Substitutions in a nanobody against an OmpR/PhoB-type domain

The target is an OmpR/PhoB-type domain-containing protein from an unclassified Pseudomonas: MDKTTHLNHIENPLTTYFFKRKNRTLTNKNQCVKISLTKTEFKILELFIIEHRRFITNQELIKHLEKDSENYKGLCMCFSRFQKKFEKYSHGEKLFRAVRNRGYYLIQNIEPLIETIENQLNL

The starting nanobody, numbered sequentially along its chain, is: QVQLVESGGGSVQAGGSLRLSCAASGYTILLHTMAWFRQAPGKGDERVAVIYIFFGRTNYADSVKGRFTISQDNAKNTVYLQMNSLKPEDTALYYCASVKYTIGTGEYTNWGQGTQVTVSS

The predicted pose of the binder on its target:
Amino acid sequence: MDKTTHLNHIENPLTTYFFKRKNRTLTNKNQCVKISLTKTEFKILELFIIEHRRFITNQELIKHLEKDSENYKGLCMCFSRFQKKFEKYSHGEKLFRAVRNRGYYLIQNIEPLIETIENQLNL
Amino acid sequence: QVQLVESGGGSVQAGGSLRLSCAASGYTILLHTMAWFRQAPGKGDERVAVIYIFFGRTNYADSVKGRFTISQDNAKNTVYLQMNSLKPEDTALYYCASVKYTIGTGEYTNWGQGTQVTVSS
């Protein structure tokens, strides 16, 4: 799969999205993008970040979301809605790629942005 | 320029306690996953505890769960491992490691030299 968005588009540096815990937002200040995340969307990105992996299986996601794997049927819909929201604010960029019947691949570069301890406690 | 320095190791009798420290310099631990590993003689490395400071989450190996606690002091840029109810099988070189939250590799990039823990029966 050749997505020239991997690592480096030759004419442009890679765009990084900052993951903010306090406000549960995903931002790219160079493009004035700010996306508010639901609790579920935040937990999805959390898993990709703590596992240091671009590919996460459906089972891992369901477990991390603390859902009953036998009864939970909302994962695909949640990713679809999250993807549409991201496309709207990012001028058509993709956040995830579904890997049929297996899981999801995180396309974008996501970095946590942490505030000082004082800000975390008060803001 | 980036360093992790462990301290607090020593000898203790079974049932005793020790607290290990891992001081980081050259970067802030707030944007890193921090972990404690141990290596007993003739054995491979075991990750005994991990803290995801940004997310406020921890995880432990089954062999130490309930006995060991990982924590941090952000002002001192330091991570701790409180080890209680120590057993002779906990005898090992304990060392800390860190990795910046970087999606795609998952490999720890900074390693300390270690501090020896010896638990006698």

All structures here are computed, and every verdict on binding comes from a prediction of the interface rather than a measurement.

Design 1. We begin with Y52R and F55A in the nanobody's CDR2, and the pair is predicted to bind worse than the start. Originally, Y52 rests against target I50, while F55 lies across target F19, E46, I49 and I50. The variant cannot be placed reliably, so we have no new contacts to inspect. Alanine removes a ring from a largely hydrophobic patch and arginine brings a charge beside it; either could be responsible.

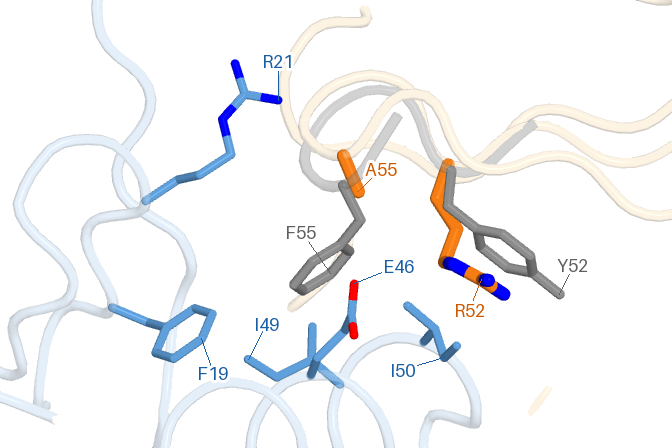
F55A and Y52R, laid onto the earlier pose near target F19, E46, I49 and I50, with old side chains gray, new ones orange and target residues blue. Only one of the repeated predictions is pictured each time, with dashes for its possible hydrogen bonds; the discussion ignores those that don't recur across predictions.

Design 2. Again from the start, we take L31F in CDR1, R57K in CDR2, and V99A and T105I in CDR3. Predicted binding is reduced. Beforehand, L31 leans on target I114 and R57 on target E46, while V99 and T105 only graze target H52. Phenylalanine adds bulk, and lysine keeps the charge with less hydrogen-bonding capacity, but without a trustworthy pose we cannot single out a cause.

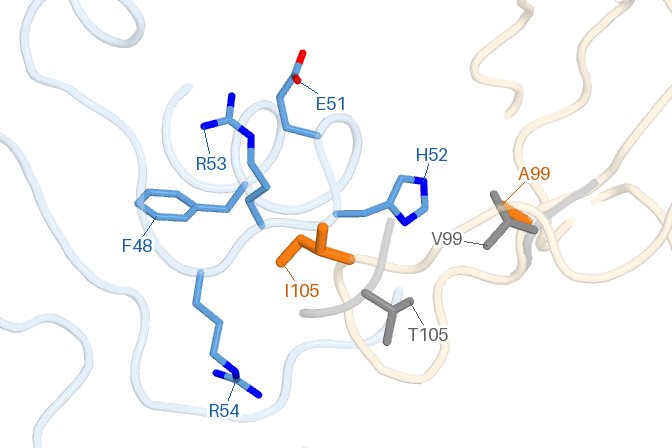
T105I and V99A, laid onto the earlier pose near target E51, H52 and R53.

Design 3. F55L and G56Q in CDR2, together with Y101F and G106Y in CDR3, give a predicted loss. In the start, Y101 sits against target I49 and P112, G106 brushes target H52, and G56 has no lasting contact. The new pose is uncertain. Leucine may cover less of the patch under F55, and replacing two glycines may restrict the loops. The start remains the running best.

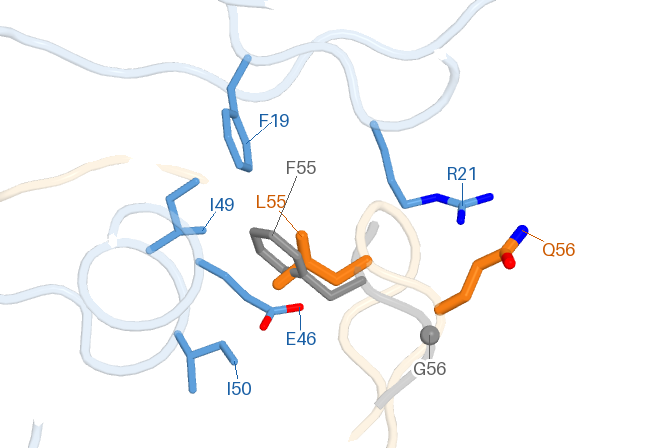
F55L and G56Q, shown with target F19, E46, I49 and I50.

Design 4. With F54Y in CDR2 and Y101M in CDR3, predicted binding is improved. The nanobody's F54 packs against target F19, R21, P112, L113 and I114, and its backbone hydrogen-bonds to R21. Tyrosine keeps all of this except the I114 contact, and its hydroxyl adds hydrogen bonds to the target backbone at F19, R21 and L113. M101 touches target I49 and P112, as Y101 does. Elsewhere, the nanobody's G106 gains a backbone hydrogen bond with target H52, and its I103 leaves target R53. The hydroxyl is a plausible explanation, though it is not tested alone. Both substitutions go into the running best.

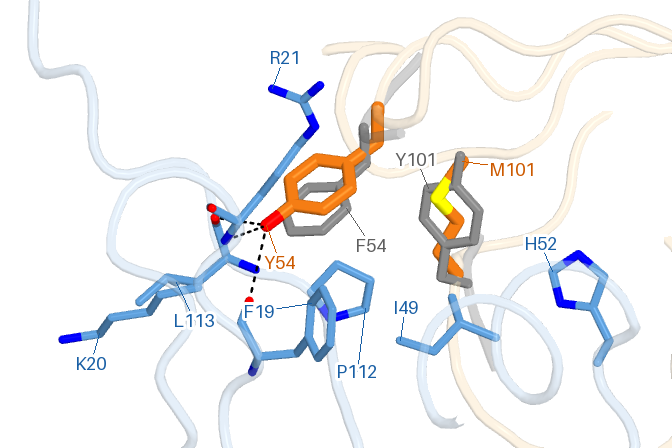
F54Y and Y101M, shown with target F19, R21, I49, P112 and L113.

Design 5. G106T, a single substitution in CDR3, is predicted to stabilize the complex. Threonine gives up the glycine's backbone hydrogen bond and only skims target H52. The nanobody's I103 trades target L106 for target R53, and its R57 now touches target H64 while approaching the like charge of target K43. These contacts offer no clear explanation; perhaps the branched side chain steadies the loop. We carry T106 forward.

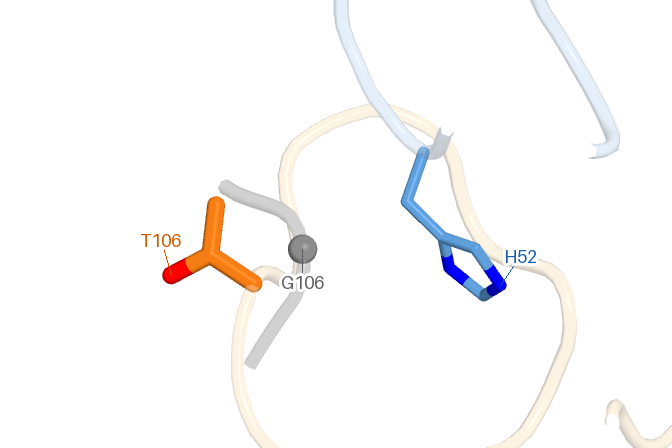
G106T, shown with target H52.

Design 6. G104S, two positions earlier in the loop, is predicted to destabilize the complex. Glycine here makes a backbone-to-backbone hydrogen bond with target H52, whereas serine holds no steady contact. Next door, the nanobody's I103 regains target L106 and loses target R53. Glycine can adopt backbone angles that are costly for other residues, and this close approach may depend on that freedom.

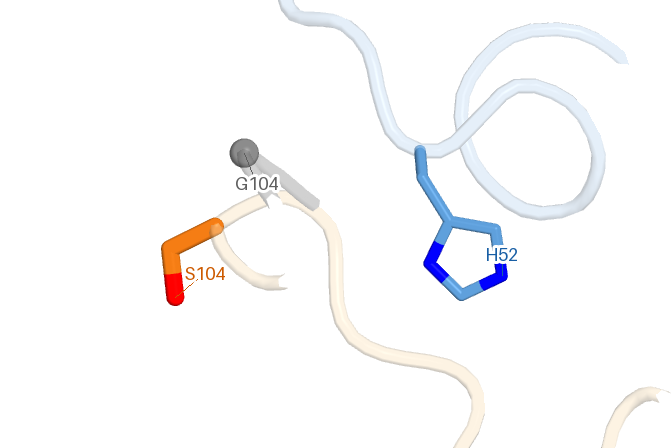
G104S, shown with target H52.

Design 7. Y52Q alone, in CDR2, brings a large predicted loss. The tyrosine lies against target I50, and with glutamine no dependable pose emerges. In this sequence context, the smaller, more polar side chain may give too little support to that contact or to the surrounding loops.

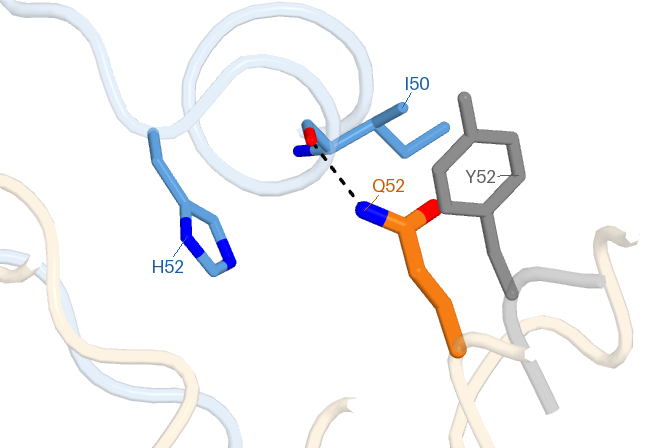
Y52Q, shown with target I50 and H52.

Design 8. We combine Y54R and R57P in CDR2 with T105S and T106S in CDR3, and predicted binding is sharply reduced. In the running best, Y54 supplies its packing and hydrogen bonds, R57 forms a salt bridge with target E46, T105 hydrogen-bonds to target H52, and T106 grazes that histidine. The variant has no reliable placement. Arginine at 54 would put a positive charge near target R21, and proline cannot make the salt bridge, so there are several suspects.

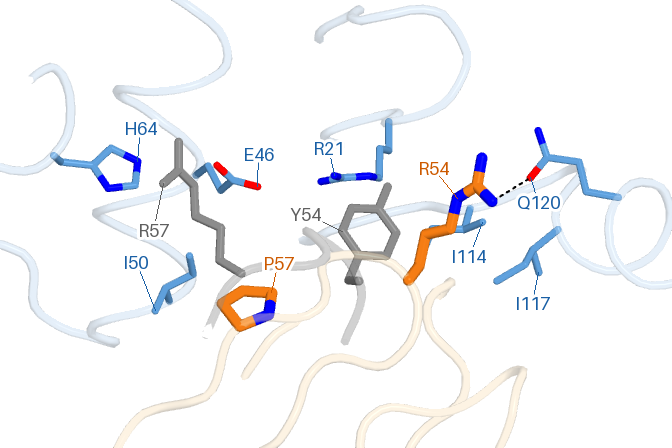
Y54R and R57P, shown with target R21, E46, H64 and I114.

Design 9. Y52Q paired with T105S is predicted to bind much worse than the running best. The substitutions affect the packing on target I50 and the hydrogen bonds to target H52, respectively, and the pose is unresolved. Serine retains a hydroxyl, but does not offset the predicted loss already seen with glutamine alone.

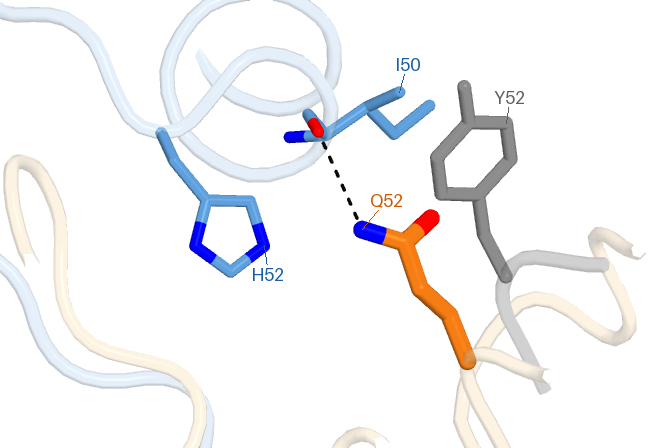
Y52Q, shown with target I50 and H52.

Design 10. Now Y52Q comes with M101Y, and the result is a large predicted loss. In the running best, M101 contacts target I49 and H52. Tyrosine could offer them a broad ring, but we get no credible pose in which to check. Restoring that original residue is not enough to accommodate Q52.

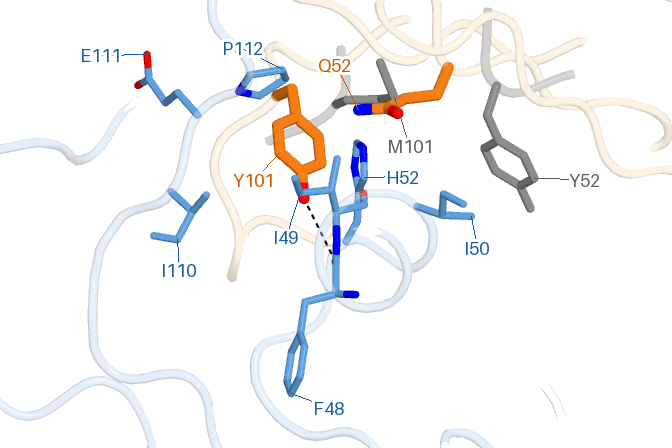
M101Y and Y52Q, shown with target I49, I50, H52 and P112.

Design 11. Y52Q and I53T in CDR2, with V99L and M101Y in CDR3, are predicted to bind far better than the running best. Q52 packs against target I50 just as tyrosine does, and T53, like the isoleucine, hardly reaches target R21. L99 keeps the valine's contact with target H52, and Y101 adds target P112 to the methionine's I49 and H52. The nanobody's I103 recovers target L106, its T106 settles against target H52, and its T102 loses a backbone hydrogen bond to that histidine.

Only I53T and V99L separate this from design 10, so one or both account for the reversal. The modest contact changes do not explain its size; the pair may alter how the loops sit together. All four substitutions enter the running best.

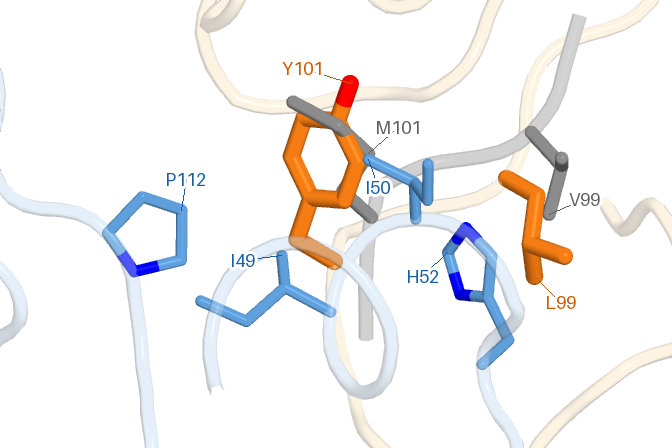
M101Y and V99L, shown with target I49, I50, H52 and P112.

Design 12. F55A in CDR2 and T102P in CDR3 are predicted to destabilize the complex greatly. By now, F55 covers target F42 as well as F19, E46, I49 and I50, while T102 barely reaches target H52. No firm pose is found. Alanine would leave the hydrophobic patch uncovered, which fits designs 1 and 3, although proline could also distort CDR3.

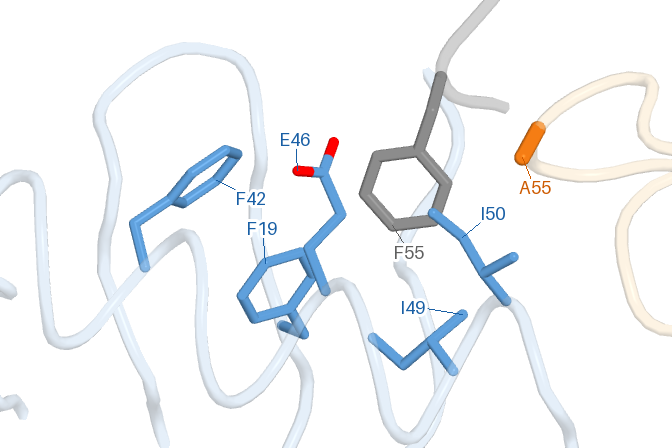
F55A, shown with target F19, F42, E46, I49 and I50.

Design 13. For L30N and L31I in CDR1, Y54F in CDR2 and T102S in CDR3, predicted binding is greatly reduced. In the running best, both leucines rest on target I114, and L31 also reaches target P112. The variant's pose is uncertain. Asparagine makes a hydrophobic contact polar, and phenylalanine removes the hydroxyl that bonds to the target backbone. Either may contribute, though the start does find a pose with F54.

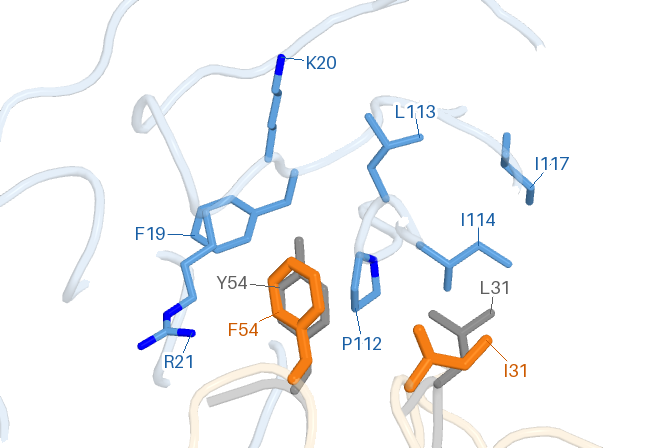
Y54F and L31I, shown with target F19, R21, P112, L113 and I114.

Design 14. Y54V in CDR2, joined by L99I, Y101F and T105G in CDR3, produces a large predicted loss. All three CDR3 residues normally touch target H52, T105 only lightly, and Y101 also meets target I49 and P112. We again lack a reliable pose. Valine has neither the ring nor the hydroxyl of Y54, making it a likely contributor, but the other three cannot be excluded.

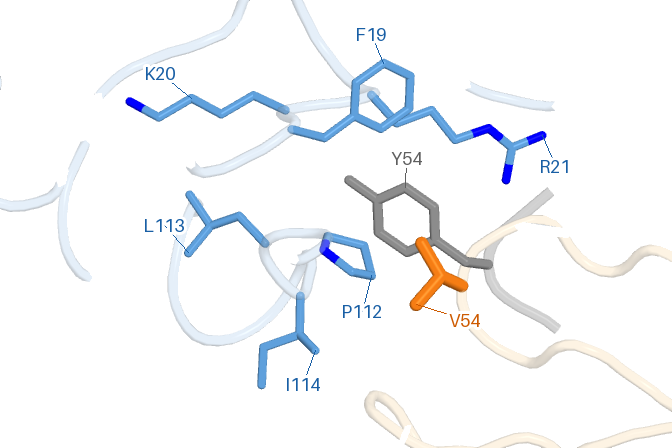
Y54V, shown with target F19, R21, P112, L113 and I114.

Design 15. With Q52F in CDR2 and I103L in CDR3, predicted binding is essentially unchanged. Phenylalanine keeps the glutamine's contact with target I50. Leucine retains target F48, R54 and L106 but loses target I49, R53 and I110, while the nanobody's T102 regains its backbone hydrogen bond to target H52. Both positions may be tolerant, or the effects may cancel. Neither substitution is kept.

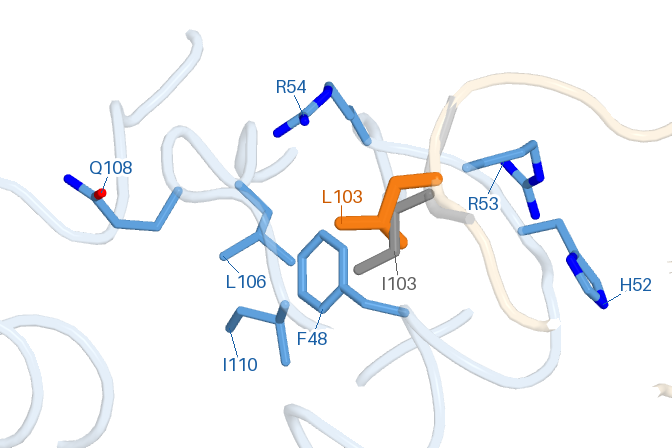
I103L, shown with target F48, R53, R54, L106 and I110.

The best overall is design 11, which has a confidently modelled interface and is predicted to bind far better than the start. It carries Y52Q, I53T, F54Y, V99L and G106T, with position 101 back to tyrosine.

Its sequence is: QVQLVESGGGSVQAGGSLRLSCAASGYTILLHTMAWFRQAPGKGDERVAVIQTYFGRTNYADSVKGRFTISQDNAKNTVYLQMNSLKPEDTALYYCASLKYTIGTTEYTNWGQGTQVTVSS

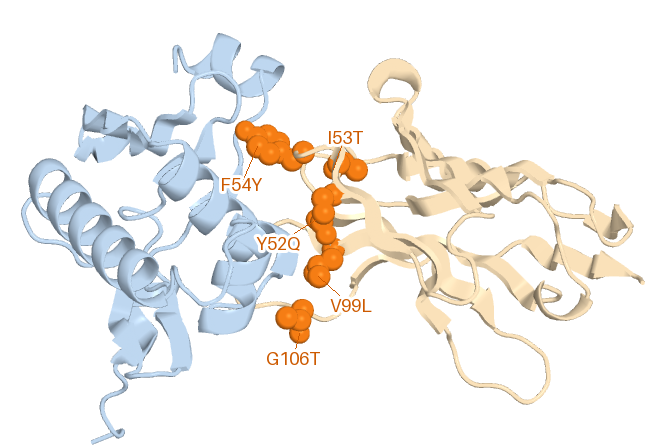
The whole final complex, with the target pale blue, the nanobody pale orange and side chains that differ from the start as orange spheres.

So what does this target want? The predictions favor hydrophobic coverage supported by well-placed hydrogen bonds. In CDR2, that means tyrosine at 54, bonding to the target backbone at F19, R21 and L113; phenylalanine at 55, over target F19, F42, I49 and I50; and arginine at 57, paired with target E46. In CDR1, leucines 30 and 31 cover target I114, and T33 hydrogen-bonds to target H52. In CDR3, Y101 spans target I49, H52 and P112, and a branched hydrophobic residue at 103 nestles against target F48, R54 and L106. Around target H52, the predictions favor glycine at nanobody position 104 and threonine at 106.

They argue against serine at 104 and, less directly because the substitutions come in groups, against shrinking 55 or losing the ring at 54. Nanobody position 52 depends on its context: glutamine is favored only in the company of T53 and L99, so those residues are best carried together.